The surface this binder covers, on a rhodanese domain-containing protein from Planctomycetota, is a loop and an adjoining helix that expose nonpolar side chains, with charged residues around the rim.

Target sequence: MKRMQKVTRIVGLCLVATIGLTGCAAQDGPPITEVKSAAALQEQMAAGVMVIHALDAEHYAKGHVPGAINIDYEKMTPEMLPAEKNKPMVFYCAGGMCPVGRMAANKARSWGYTNVSVYEGGIKDWRAAGMNVEYGSEPRP

The starting design, a 65-residue minibinder: SAREDLQMLVTWRLAEAGREEEAYRYLLRAARGSPRLRAEYGTRAALDRAVRRIYEQTLEDVRAQ

Predicted structure:
């Protein structure tokens, strides 16, 4: 039986890299999906999706999607996200060229979150659709 | 790619800070090395409009407060 040779060659330091299987390297979740309109975002909000404004507190206070929480991408850690890896989440930012919503969503994905979306249109698209905008440093219930 | 996202972030931050000329130069340089950025901003005019739109949005946000 030559199974020992195969295990030894494959298992070496690559299986110290089983670290990735046991928690040292998070398994990437599936590719993030896109929420393509303000109406689509509203529908998901009615279904209870967690909406995350990914810019700093100054941008958040100047207008955010109602009920969105603020998690600054530059300070984002796994402890700021739900423990449930399948919790539906939508990240967004300013819209236009602002990439921060997508960057935050991909960071969550890299930590193993499995139900992550980005609203690329951001607050710009939300305002353009005539939707209600909340202001201030705290989400409103 | 992560590199292209960072390049877009730098461009966006420069334009938001009113450093439009630096944003233009940086975005043009980034697009030369990035098929994705060329696809989105495939002409010099498209690049210039993208940066100007960021500045105009910043002004609208201030006026809306």
């Amino acid at each position: 039986m030559k199974r020992m040779q195969k295990v030894t060659r494959i298992v070496g330091l690559c299986l110290v890299a089983t670290i990735g299987l046991t928690g040292c390297a998070a398994q990437d979740g599936p590719p993030i999906t896109e929420v393509k309109s303000a109406a689509a975002l509203q529908e998901q909000m009615a279904a209870g999706v967690m909406v995350i404004h990914a810019l700093d507190a100054e941008h958040y206070a100047k207008g955010h999607v109602p009920g969105a929480i603020n998690i600054d991408y530059e300070k984002m850690t796994p402890e700021m996200l739900p423990a449930e890896k399948n919790k539906p989440m939508v990240f967004y930012c300013a819209g236009g060229m602002c990439p921060v919503g997508r960057m935050a969503a991909n960071k969550a994905r890299s930590w193993g979150y499995t139900n992550v979306s980005v609203y690329e249109g951001g607050i710009k698209d939300w305002r353009a659709a005539g939707m209600n905008v909340e202001y201030g440093s705290e989400p409103r219930p | 790619s992560a590199r292209e996202d960072l390049q877009m972030l730098v461009t966006w931050r420069l334009a938001e800070a009113g450093r439009e000329e630096e944003a233009y130069r940086y975005l043009l340089r980034a697009a030369r090395g990035s098929p994705r950025l060329r696809a989105e901003y495939g002409t010099r005019a498209a690049l210039d409009r993208a940066v100007r739109r960021i500045y105009e949005q910043t002004l609208e946000d201030v006026r809306a407060q």

Every structure and binding outcome here is a computational prediction, not a measurement.

At the start, the binder's first helix makes most of the contacts. Its M8 and L9 rest on target P99, with M8 also reaching M97 and L9 reaching M103, while W12 lies against target L55, H59, A94 and C98. Binder D5 and R13 form salt bridges with target R102 and E74.

## Variant 1

Is L9→F + W12→F predicted to enhance binding, leave it alone or harm it? It harms it. No reliable bound arrangement emerges, so the new contacts are unknown. Phenylalanine is bulkier than the leucine on target P99 and M103, yet smaller than the tryptophan spanning four target residues. Nonpolar character alone may not be enough, though either mutation could be responsible.

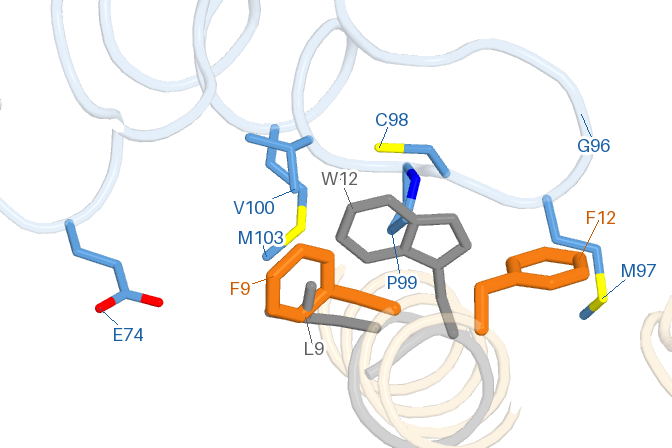
W12→F and L9→F overlaid on the earlier pose near target C98, P99 and M103, with old side chains gray, new ones orange and target residues blue. These views use one predicted model apiece and draw its polar contacts as dashes; the description keeps to bonds found in a majority of the models.

## Variant 2

Does L9→R + E16→S + Q57→E improve predicted binding? No, it is a regression, and the binder finds no convincing placement. Arginine puts a charge where leucine met nonpolar side chains, and serine may be too short to keep E16's hydrogen bond to target H59. Binder Q57 only grazed target K124.

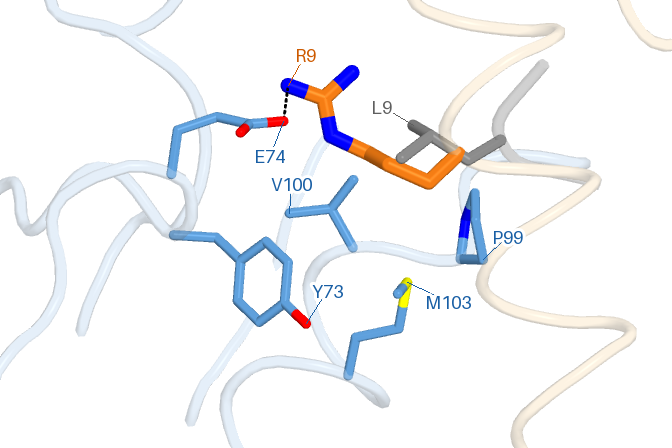
L9→R beside target E74, P99 and M103.

## Variant 3

Does E16→M + R53→D + I54→F make this a weaker binder in the model? Yes, weaker, with no dependable pose. Aspartate at 53 would remove a like-charge pairing with target K124. However, methionine gives up the hydrogen bond to target H59, and phenylalanine may crowd target M97 where isoleucine fitted. These effects cannot be separated.

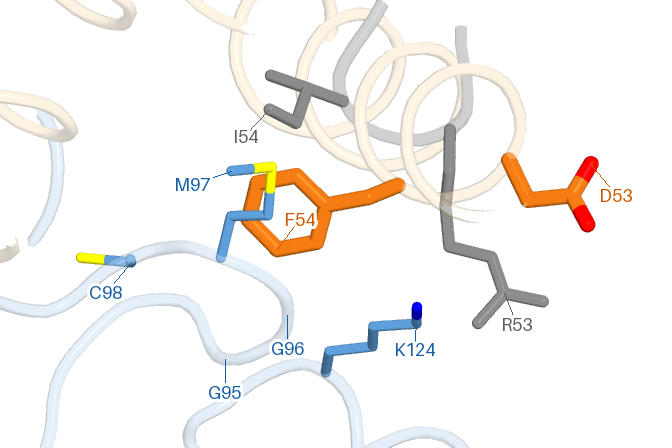
I54→F and R53→D overlaid on the earlier pose near target M97 and K124.

## Variant 4

How should L9→H + W12→E be classed for predicted affinity? As detrimental. The complex again cannot be modelled with confidence. Two nonpolar side chains become polar, and burying them against target C98, P99 and M103 would probably cost favorable interactions with water. The starting design remains the running best.

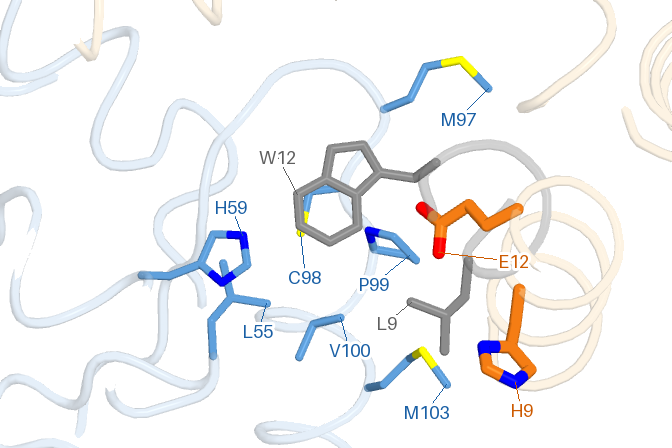
W12→E and L9→H overlaid on the earlier pose near target H59, C98, P99 and M103.

## Variant 5

Is A39→R + Y55→H expected to bind better? Yes, an improvement, and it becomes the running best. Neither binder position, in the third and fourth helices respectively, touches the target consistently before or after. The contacts do not explain the gain.

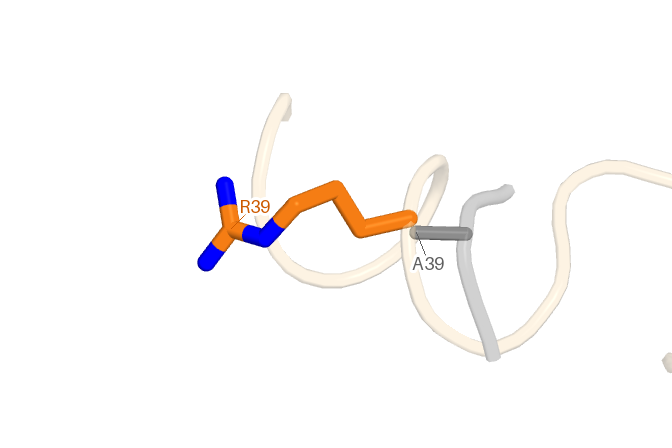
A39→R, with no target residue near enough to show.

## Variant 6

Does E60→R weaken predicted binding? No, it is about unchanged, and the mutation is not kept. Neither side chain at this fourth-helix position holds a contact with the target, which may be why reversing the charge matters so little.

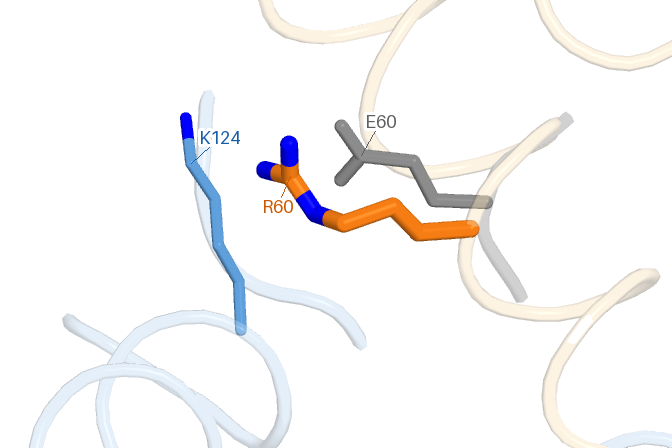
E60→R near target K124.

## Variant 7

Is the modelled effect of M8→D + R36→I + Q65→G enhancing, neutral or detrimental? Roughly neutral, so the running best stands. Binder D8 keeps contact with target P99 and trades M97 for a salt bridge to R102, while I36 removes a positive charge near that same arginine. Glycine at the binder's tip loses Q65's packing on target K62 and Y135.

The binder also shifts: its W12, Q57 and T58 meet target M97, L27 leaves it, W12 leaves target L55, and E16 loses its hydrogen bond. Gains and losses plausibly cancel.

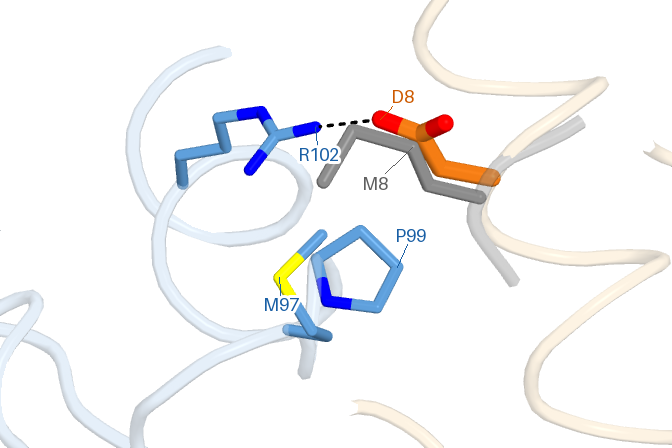
M8→D beside target M97, P99 and R102.

## Variant 8

Does A31→F + Q57→E + D61→S represent an improvement in predicted binding? Yes, and all three mutations are carried forward. In the running best, binder Q57 had come to hydrogen-bond with the backbone of target A94; E57 lies against M97 instead. S61 hydrogen-bonds to target K124, whereas D61 only brushed K62. Position 31 makes no lasting contact with either side chain.

The pose moves too. Binder W12 exchanges target L55 for M97, L27 leaves M97, Q65 reaches H59 and A94, and R36 no longer sits close to target R102. The gain may come from this reseating, but no single mutation can be credited.

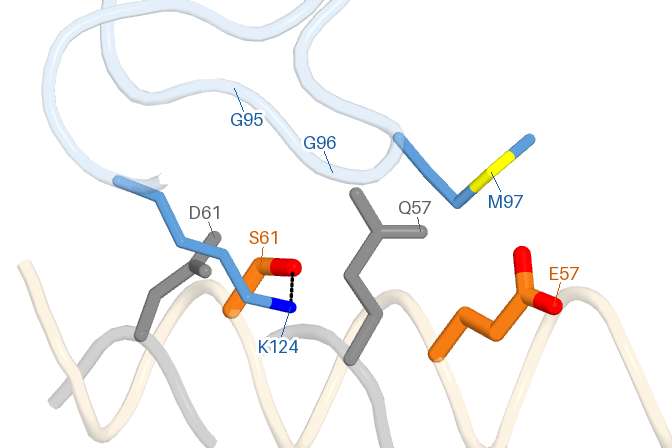
D61→S and Q57→E near target G96, M97 and K124, with the old binder overlaid on the new pose.

## Variant 9

Is a binder carrying E60→K predicted to be weaker? No, it is much the same, and E60 stays. The glutamate's glancing contact with target K124 disappears, while binder E57 forms a salt bridge to that lysine. As with arginine earlier, position 60 appears to tolerate a positive charge.

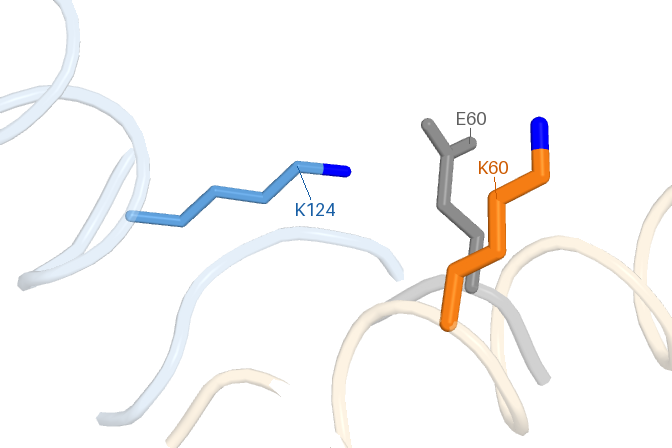
E60→K near target K124.

## Variant 10

What does S61→D do to computed affinity? It enhances it, giving a new running best. Serine offered one hydrogen bond to target K124. Aspartate forms a salt bridge there, hydrogen-bonds to the backbone of M97 and rests against G96, although binder Q65 loses contact with A94.

A short carboxylate seems well suited to joining a backbone NH and a nearby lysine. This restores the original residue, which lacked these contacts in the earlier pose, so its value apparently depends on how the binder sits.

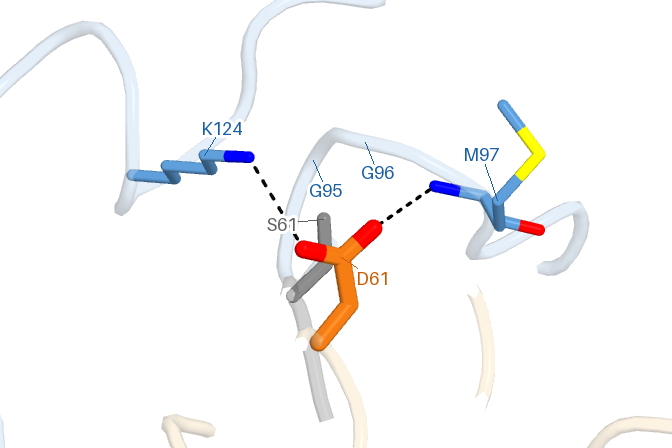
S61→D beside target G96, M97 and K124.

## Variant 11

Does L9→P + Q65→R improve binding in the model? No, it is a large regression. P9 still touches target M103, but proline lacks the backbone NH a helix needs and may distort this one. R65 stays against target H59 without glutamine's hydrogen bond. As the pose shifts, binder D5 loses target R102 and M103, E4 takes over the salt bridge, and W12 leaves A94.

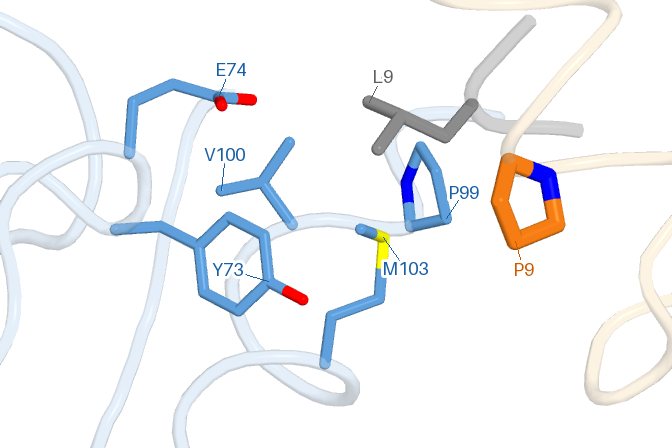
L9→P beside target P99, V100 and M103.

## Variant 12

Does L9→F + E57→K weaken predicted binding? Yes, greatly. The binder moves, and neither new side chain keeps a stable contact, where L9 had met target M103 and E57 had met M97. The ring may fit poorly, and the lysine may be repelled by target K124.

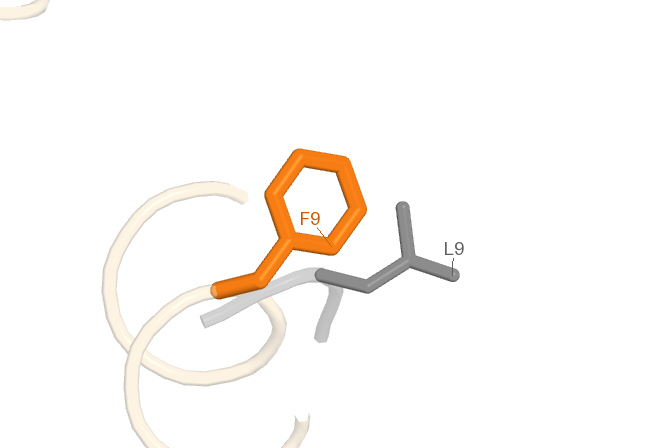
L9→F, with the old binder overlaid on the new pose and no target residue near enough to show.

## Variant 13

Is D5→V + L9→Y + E16→K helpful, neutral or harmful to predicted affinity? Very harmful, leaving no trustworthy pose. Valine cannot reproduce D5's salt bridge with target R102, and tyrosine puts another large ring at position 9. Binder E16 was by now only skimming target H59, so it had little contact to lose.

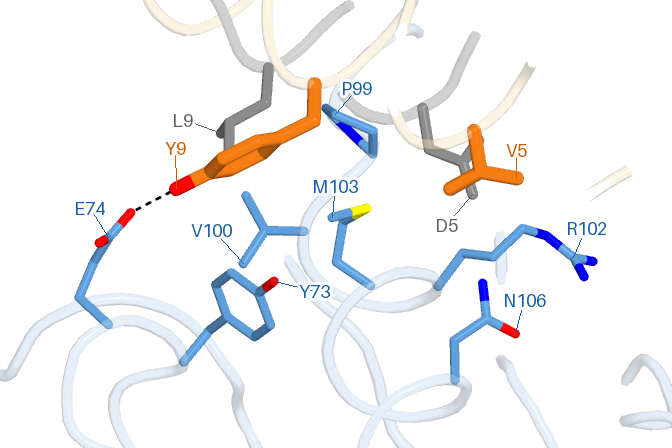
L9→Y and D5→V near target P99, R102 and M103.

## Variant 14

Should M8→L + L9→M + W12→I be expected to bind better? No, far worse, and its placement is uncertain. All three stay nonpolar, which suggests that shape matters. Binder M8 and L9 rested on target P99 and M103 respectively, while W12 covered A94, M97, C98 and P99, an area isoleucine is unlikely to span.

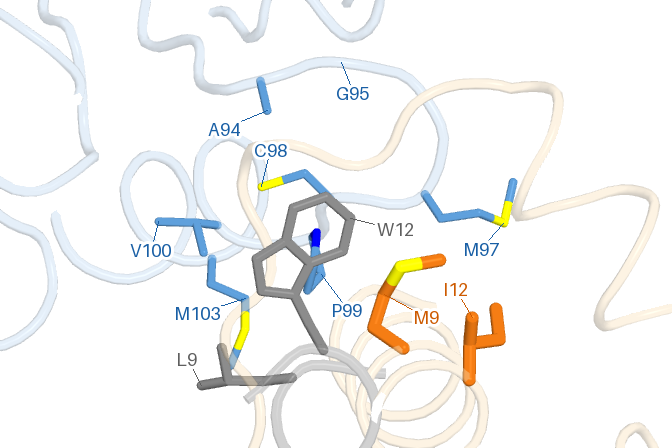
W12→I and L9→M overlaid on the earlier pose near target A94, M97, C98, P99 and M103.

## Variant 15

Does D5→E + L9→E + R13→M make the modelled binding weaker? Yes, much weaker, with no credible complex. E5 retains the charge that paired with target R102 but lengthens its reach. E9 brings a charge to the nonpolar contact with M103, and M13 cannot form a salt bridge to target E74.

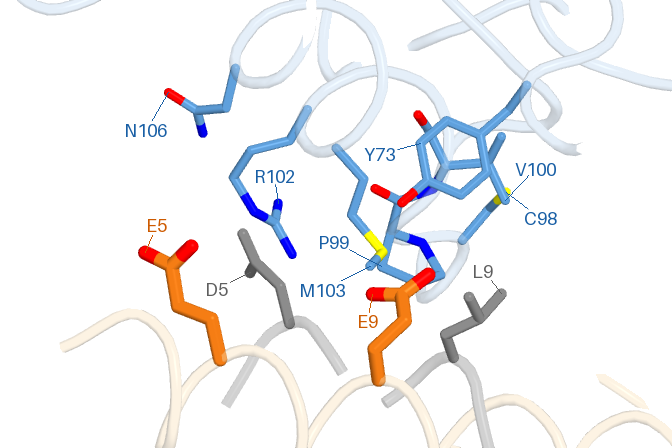
D5→E and L9→E overlaid on the earlier pose near target P99, R102 and M103.

## Variant 16

Where does E21→R fall for predicted affinity: enhancing, neutral or detrimental? It is strongly detrimental, and the binder adopts a different pose. This second-helix position has no persistent target contact in either form, so the contacts leave the loss unexplained.

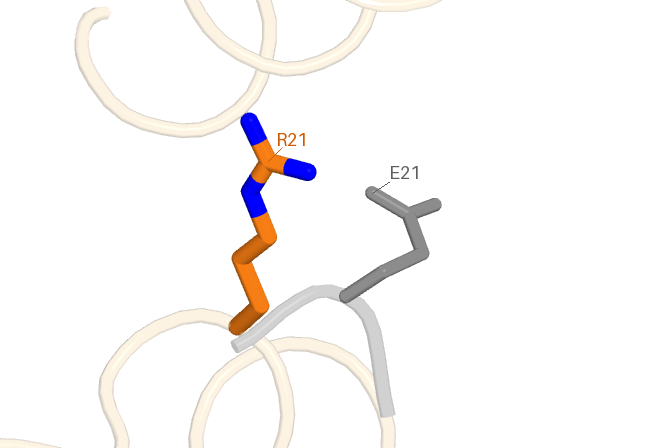
E21→R, with the old binder overlaid on the new pose and no target residue near enough to show.

## What the target asks of a binder

The best design overall is variant 10, which carries A31→F + A39→R + Y55→H + Q57→E relative to the start. Its interface is modelled with confidence, and it is predicted to bind far better than the starting design.

Final sequence: SAREDLQMLVTWRLAEAGREEEAYRYLLRAFRGSPRLRREYGTRAALDRAVRRIHEETLEDVRAQ

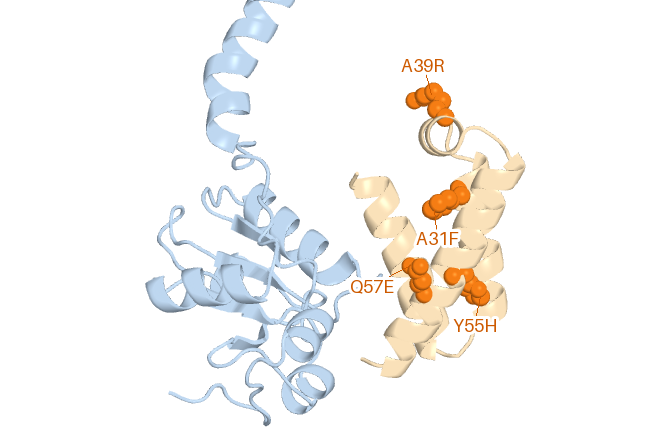
The whole final complex, with the target pale blue, the binder pale orange and side chains that differ from the start as orange spheres.

The predictions favor a nonpolar center on the binder's first helix: a broad tryptophan at 12 over target A94, M97, C98 and P99, leucine at 9 on M103, and methionine at 8 on P99. Every variant altering 9 or 12 fared worse, though neither position was changed alone.

Around that center, they favor an acid at binder position 5 for target R102 and a base at 13 for E74. On the fourth helix, E57 and T58 cover target M97, and Q65 beyond it hydrogen-bonds to H59. The best-isolated gain is aspartate at 61, which joins the M97 backbone to K124.

Binder position 60 accepts either charge. The predictions argue against rings, charges or proline at 9, smaller side chains at 12, and arginine at 21, a reminder that a position away from the contacts is not necessarily free to change.